# Nanobody variants against a glutaredoxin domain-containing protein

The target is a glutaredoxin domain-containing protein from Gammaproteobacteria.

Target sequence: MPLKALALLLFSLVIADYFHLLEPRLTPNNKSVILYSTSWCRYCEQARDFFTRQNIHFIEKDIERDPIARQEYEQYHGQGVPLIVINDTLMQGFQARRFQQLYEK

Starting nanobody, numbered sequentially: EVQLLESGGGLVQPGGSLRLSCAASGRTDSIVVMAWFRQAPGKERELVSEITRGGITNYADSVKGRFTISRDNSKNTLYLQMNSLKPEDTAVYYCNAYAELDFYSRIYWGQGTLVTVSS

Predicted complex (target, then binder):
Amino acid sequence: MPLKALALLLFSLVIADYFHLLEPRLTPNNKSVILYSTSWCRYCEQARDFFTRQNIHFIEKDIERDPIARQEYEQYHGQGVPLIVINDTLMQGFQARRFQQLYEK
Amino acid sequence: EVQLLESGGGLVQPGGSLRLSCAASGRTDSIVVMAWFRQAPGKERELVSEITRGGITNYADSVKGRFTISRDNSKNTLYLQMNSLKPEDTAVYYCNAYAELDFYSRIYWGQGTLVTVSS
């Protein structure tokens, strides 16, 4: 990998860290959060990092390593990863604003 | 959806060359990375080479200097030029595409093409 490409990747990571320091804090609640994920999924990593920063408890189910998780995912008609379940509401993919809307509803 | 179709595998003697092709069809504009993986008998599938939409390439150490990945954006086709082939390169080679859609990711695999390097 050329040095310029590596430098751009590192710069992008720094910008993401800065952005997260300014994000609003979500109001804590008792909602169940399930994350259907894979190890290679970039948006799954973003979801994990967000949940950790916000101290949101979640259950992660890897659909490639856990056949039961895969079956649940297929029953929900998953279209990719992540698939997030907040109580009974499905969220395809991860976007912090959309998650906040569903989580704080 | 994205469909991937490999071709170009076959039987070749050590030191020989082969060129693998992978034709991509469907929603190819969502593809961010294309790659070649291989799986030898009794071994796990391993990354051989990858190329980003912008043309940045990466190679496994075992193939550096011998293999060249490239892509023809006008034909939505991924290539792997394989030179100086060794018996250790014998494997089923798989085309792979990583797609990013709005807020989620998908991965696609071809069915594989067999490369046999044998004296």
């Amino acid at each position: 990998m050329p040095l310029k490409a590596l430098a751009l990747l590192l710069f992008s990571l720094v910008i993401a860290d800065y952005f997260h320091l300014l994000e609003p804090r979500l109001t804590p609640n008792n909602k169940s959060v399930i994350l259907y994920s894979t190890s290679w999924c970039r948006y799954c990593e973003q979801a994990r990092d967000f949940f950790t920063r916000q101290n949101i408890h979640f259950i992660e189910k890897d659909i490639e390593r856990d056949p039961i998780a895969r079956q649940e995912y297929e029953q929900y008609h998953g279209q990719g990863v992540p698939l997030i379940v907040i109580n009974d509401t499905l969220m395809q993919g991860f976007q912090a604003r959309r998650f906040q809307q569903l989580y704080e509803k | 959806e994205v469909q991937l179709l490999e071709s170009g595998g076959g039987l070749v003697q050590p030191g020989g060359s082969l060129r693998l092709s992978c034709a991509a069809s469907g929603r190819t504009d969502s593809i961010v990375v294309m790659a070649w993986f291989r799986q030898a008998p009794g071994k796990e599938r391993e990354l051989v080479s990858e190329i980003t939409r912008g043309g940045i390439t990466n190679y496994a150490d075992s193939v550096k200097g011998r293999f060249t990945i490239s892509r023809d954006n006008s034909k939505n086709t991924l290539y792997l030029q394989m030179n100086s082939l060794k018996p250790e390169d014998t494997a089923v080679y798989y085309c792979n595409a990583y797609a990013e859609l709005d807020f989620y990711s998908r991965i696609y695999w071809g069915q594989g093409t067999l490369v046999t390097v044998s004296s």

All structures and binding outcomes are computational predictions, and none has been measured.

## 1. Tyr104→Leu

In the starting design, the first parent, CDR3 residue Tyr104 rests against target Gln79 and Gln92. Grafting Tyr104→Leu onto the parent greatly improves its predicted grip, and the mutation is carried forward.

Leucine contacts target Gly80 and Gln92, and the nanobody shifts. Its Val33, Phe37 and Glu44 now meet target Trp40, Glu64 and Pro67, respectively, while its Arg106 leaves target Gln79. The smaller side chain may let the whole binder seat better.

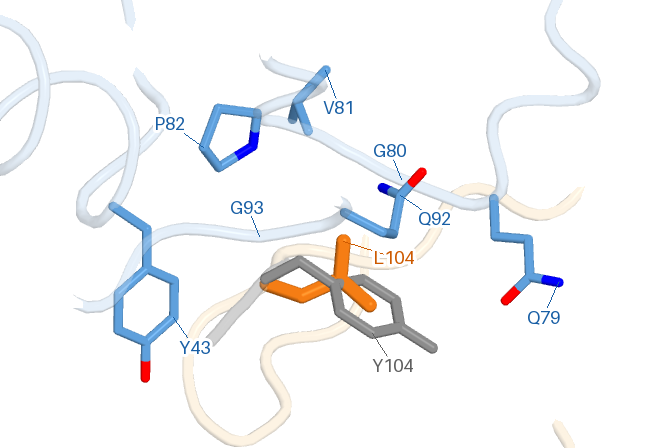
Tyr104→Leu (old side chain gray, new orange) beside target Gln79, Gly80 and Gln92 (blue). Each close-up shows one of several predicted models, with close polar atoms joined by dashes; the text counts only contacts that most of the models share.

## 2. Phe103→Trp

Phe103 in CDR3 forms a backbone hydrogen bond with target Phe94 and lies against Phe94 and Gln95. Carrying Phe103→Trp, the binder is predicted to attach far less firmly.

Tryptophan keeps the backbone bond and adds a hydrogen bond to Gln95, but loses the packing against Phe94. Its larger ring may fit this surface poorly.

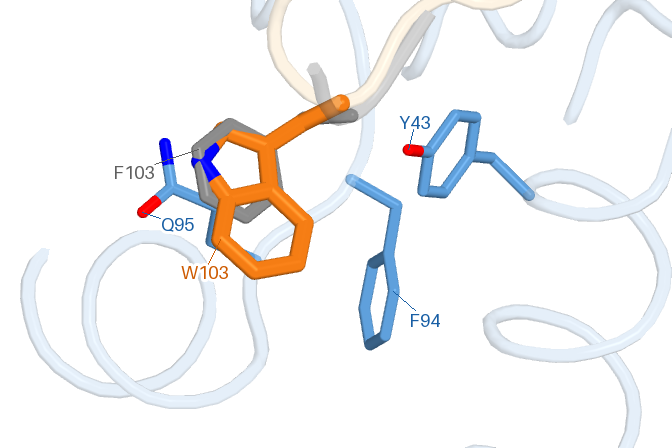
Phe103→Trp with target Tyr43, Phe94 and Gln95.

## 3. Ser105→Val

Ser105 in CDR3 touches target Trp40 and pairs backbones with target Val81. Were the binder to take on Ser105→Val, the expected result would be a loss of binding.

Valine preserves the pairing but contacts target Tyr43 instead of Trp40. Other contacts rearrange, with framework Glu44 and Arg45 losing hydrogen bonds to target Gln71 and Arg70. A branched side chain may be too bulky here.

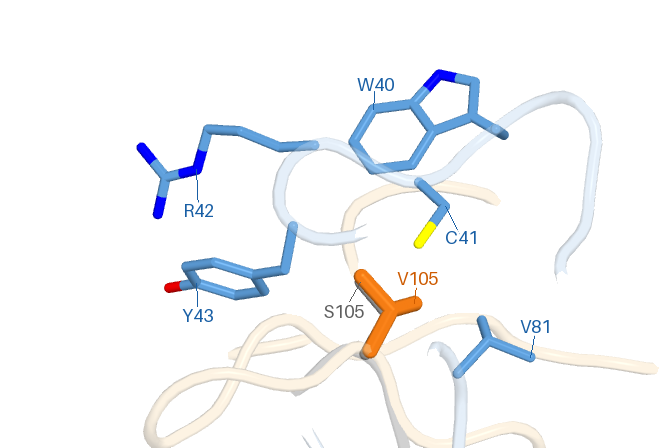
Ser105→Val with target Trp40, Tyr43 and Val81.

## 4. Ser105→Ala

The same serine, beside target Trp40 and Val81, now loses its hydroxyl. The Ser105→Ala change helps predicted binding, and this variant becomes the parent.

Alanine retains serine's contacts. Binder Leu104 gains contact with target Gln79, although binder Tyr98 and Leu101 lose contacts with target Thr38 and Tyr43. A small nonpolar group plausibly suits the tryptophan ring better.

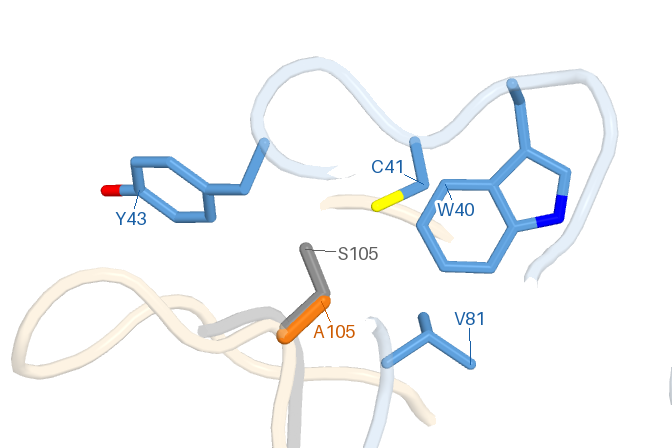
Ser105→Ala with target Trp40, Cys41 and Val81.

## 5. Asn58→Gln

Asn58 in CDR2 only grazes target Arg65. With Asn58→Gln swapped in, the nanobody is predicted to bind much like the parent, which is retained.

The longer amide hydrogen-bonds to Arg65, but binder Glu50 loses its salt bridge to that arginine. The gain and loss may cancel.

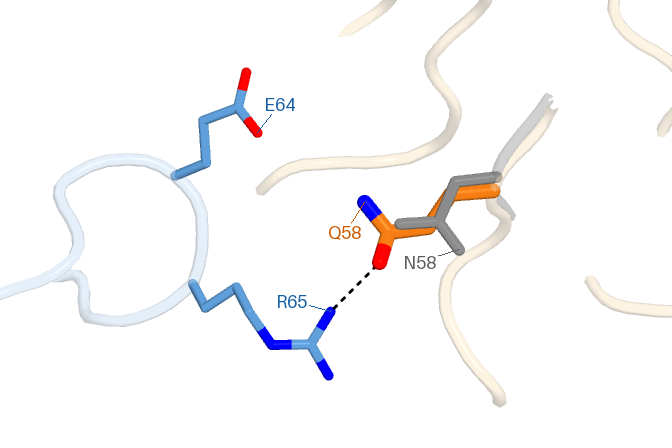
Asn58→Gln with target Glu64 and Arg65.

## 6. Leu104→Phe

The parent's Leu104 lies against target Gln79, Gly80, Val81 and Gly93. With Leu104→Phe, the binder is expected to bind about as tightly, and leucine stays.

The ring keeps the glycine contacts, and binder Leu101 regains a backbone hydrogen bond to target Tyr43. Since an aromatic ring is tolerated, the original tyrosine's drawback may be its hydroxyl, although the parents differ.

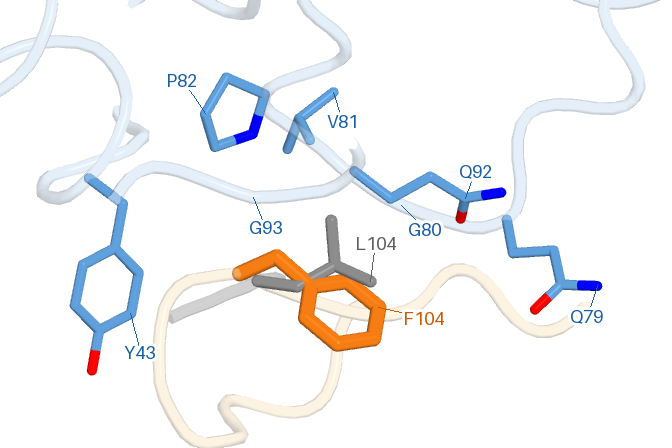
Leu104→Phe with target Gln79, Gly80, Val81 and Gly93.

## 7. Glu50→Met

Glu50 in CDR2 hydrogen-bonds to target Trp40 and forms a salt bridge with target Arg65, but lies near the target's like-charged Glu64. Introducing Glu50→Met into the parent greatly loosens its modelled grip.

Methionine merely rests on Trp40, and among other rearrangements binder Ile107 loses its backbone bond to target Gln79. The lost polar interactions apparently outweigh any relief from repulsion.

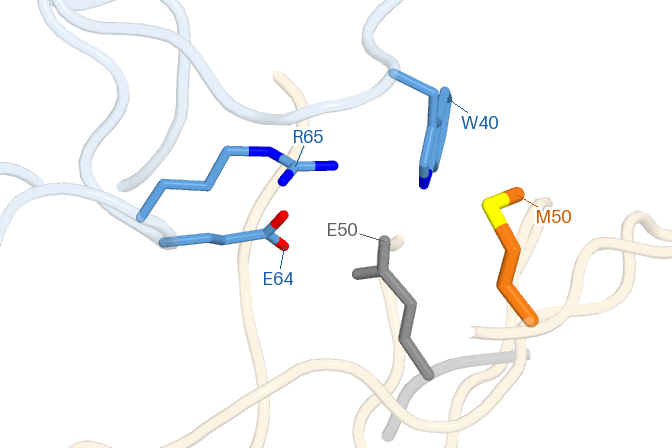
Glu50→Met with target Trp40, Glu64 and Arg65.

## 8. Tyr98→Ala

Tyr98 in CDR3 contacts target Trp40 and Val81. Carrying Tyr98→Ala, the binder is predicted to attach more firmly, and the mutation is kept.

Alanine touches only Trp40, and binder Glu50 loses its salt bridge to target Arg65. These losses do not explain the gain, though removing the ring may ease crowding.

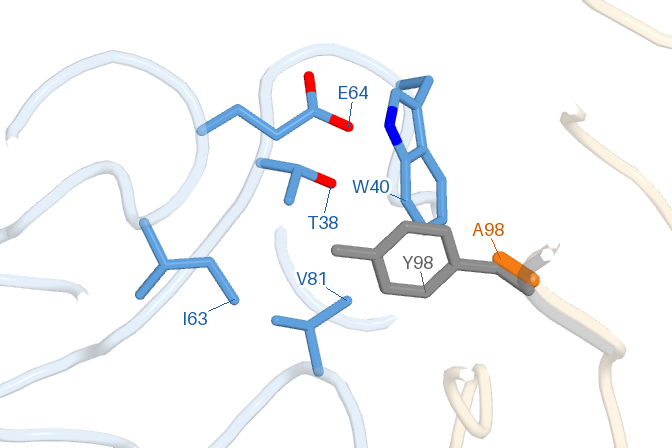
Tyr98→Ala with target Thr38, Trp40 and Val81.

## 9. Val33→Pro

Val33 in CDR1 sits against target Trp40. Were the binder to adopt Val33→Pro, predicted binding would decline.

Proline still touches Trp40, but neighboring binder Val32 no longer does. The constrained proline backbone may distort this part of the loop.

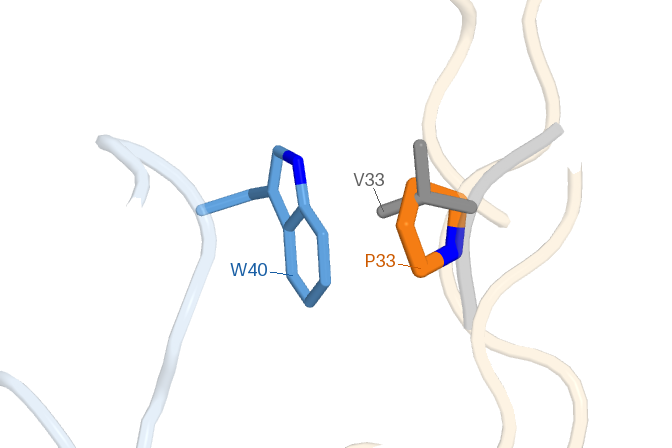
Val33→Pro with target Trp40.

## 10. Arg106→Ser

Arg106 in CDR3 lies along target Gln79 and hydrogen-bonds to it. The Arg106→Ser change is roughly neutral for computed binding and is not adopted.

Serine only brushes target Gln79 and Gly80, suggesting that the arginine's contacts contribute little overall.

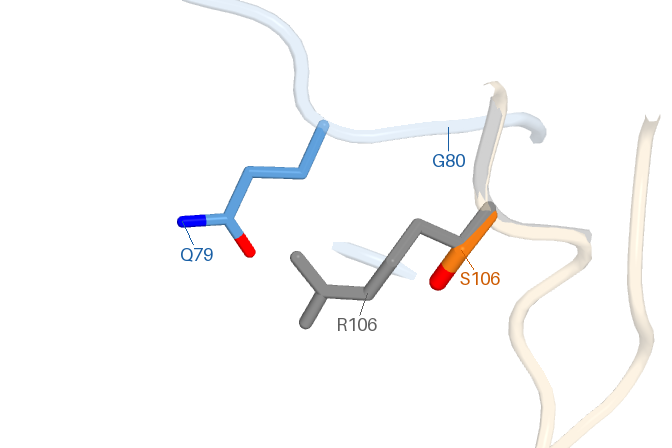
Arg106→Ser with target Gln79 and Gly80.

## 11. Ala105→Ser

Binder Ala105 touches target Trp40 and pairs backbones with target Val81. Swapping in Ala105→Ser yields a weaker predicted binder.

Serine keeps these contacts, but binder Glu100 stops packing against target Arg42, and binder Arg106 loses its hydrogen bond to target Gln79. As in variant 4, the hydroxyl appears unfavorable.

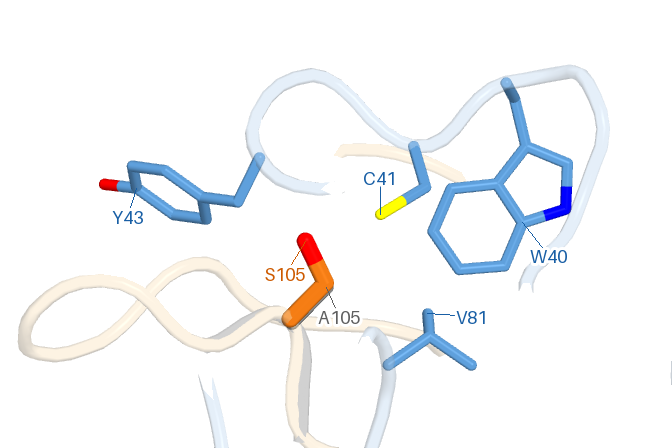
Ala105→Ser with target Trp40, Tyr43 and Val81.

## 12. Ile107→Thr

Ile107 in CDR3 rests on target Gly80 and shares a backbone hydrogen bond with target Gln79. With Ile107→Thr, the binder is expected to bind far less tightly.

Threonine contacts target Trp40 instead, and the nanobody shifts. Its Val32 and Val33 leave Trp40, and its Arg45 loses a backbone hydrogen bond to target Arg70. The larger, nonpolar isoleucine may hold the binder in position.

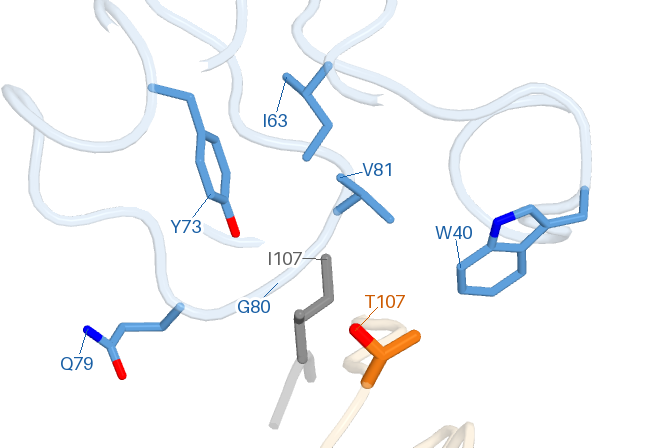
Ile107→Thr with target Trp40, Gln79 and Gly80.

## 13. Val32→Tyr

Val32 in CDR1 contacts target Trp40. Grafting Val32→Tyr onto the parent sharply loosens its predicted grip.

Tyrosine still meets Trp40, but binder Glu100 loses its packing against target Arg42, and binder Arg106 its hydrogen bond to target Gln79. The bulky ring may disturb the seating of CDR3.

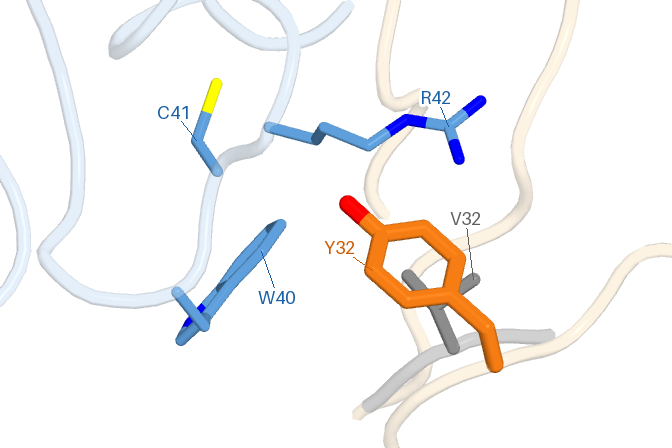
Val32→Tyr with target Trp40, Cys41 and Arg42.

## 14. Phe103→Glu

Binder Phe103 pairs backbones with target Phe94 and leans on target Gln95. Carrying Phe103→Glu, the binder is expected to attach less firmly.

Glutamate keeps these contacts and adds a hydrogen bond to Gln95, so contacts alone do not explain the loss. Partly burying a charge may be costly, and as with tryptophan, the added bond brings no net benefit.

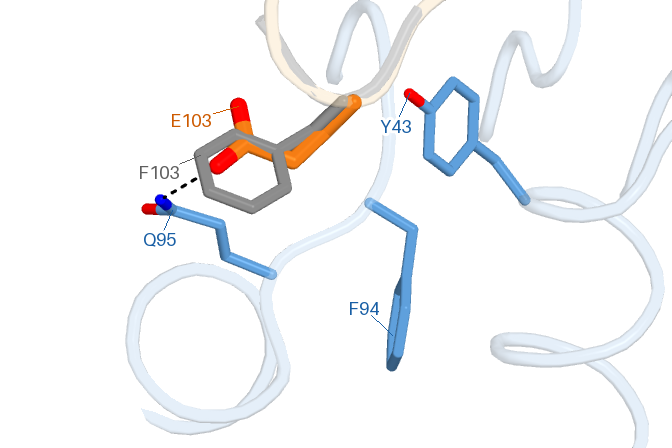
Phe103→Glu with target Tyr43, Phe94 and Gln95.

## 15. Glu100→Lys

Glu100 in CDR3 lies against target Arg42 and Tyr43, forming a salt bridge with the arginine. Were the binder to take on Glu100→Lys, the predicted result would be a large loss of binding.

The variant cannot be placed reliably on the target, so its contacts are unknown. Reversing the charge probably turns attraction to Arg42 into repulsion.

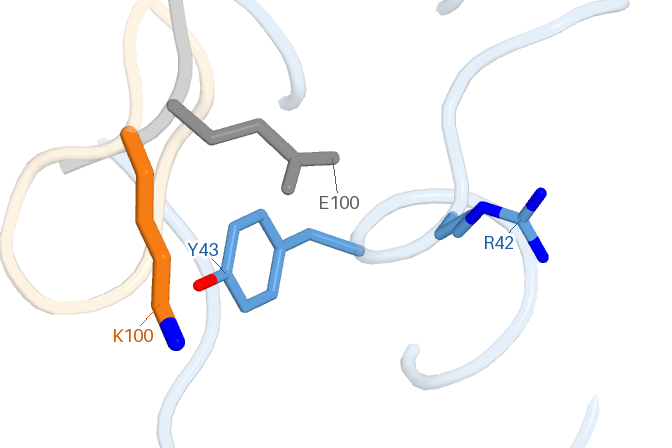
Glu100→Lys with target Arg42 and Tyr43.

## 16. Ala105→Thr

The parent's Ala105 adjoins target Trp40 and bonds to the backbone of target Val81. The Ala105→Thr change severely hurts modelled binding.

The backbone bond survives, but the Trp40 contact is lost, as is binder Glu100's packing against target Arg42. Threonine combines valine's branching with serine's hydroxyl, and may suffer from both.

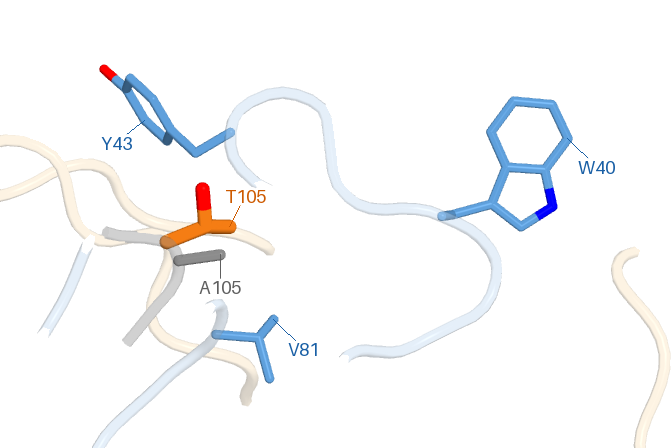
Ala105→Thr with target Trp40, Tyr43 and Val81.

## Best design and target preferences

The best design carries Tyr98→Ala + Tyr104→Leu + Ser105→Ala. Its interface is modelled with confidence, and it is predicted to bind far better than the starting nanobody.

Final sequence: EVQLLESGGGLVQPGGSLRLSCAASGRTDSIVVMAWFRQAPGKERELVSEITRGGITNYADSVKGRFTISRDNSKNTLYLQMNSLKPEDTAVYYCNAAAELDFLARIYWGQGTLVTVSS

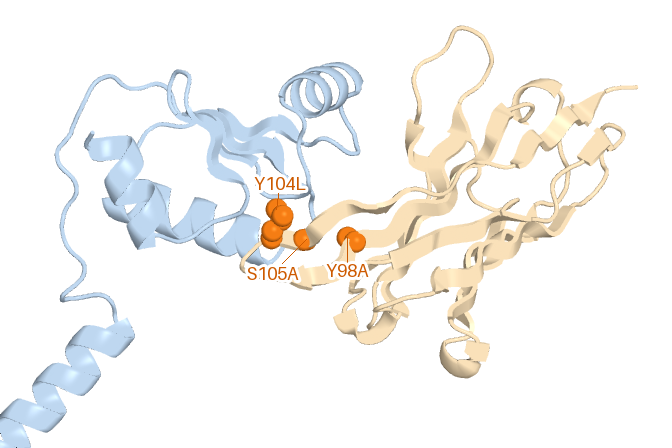
The final complex, with the target pale blue, the binder pale orange and the mutated side chains as orange spheres.

The predictions favor a CDR3 whose residues 103, 105 and 107 pair backbones with target Phe94, Val81 and Gln79. Among the side chains tried, they prefer phenylalanine at 103, leucine or phenylalanine at 104, alanine at 105 and isoleucine at 107. Around target Trp40, they favor compact nonpolar binder residues: Val32, Val33, Ala98 and Ala105. They also favor keeping binder Glu100 opposite target Arg42, and binder Glu50 hydrogen-bonded to Trp40.

Binder positions 58 and 106 appear more tolerant. The predictions disfavor tyrosine at 32, 98 or 104, proline at 33, methionine at 50, lysine at 100, tryptophan or glutamate at 103, branching or a hydroxyl at 105, and threonine at 107.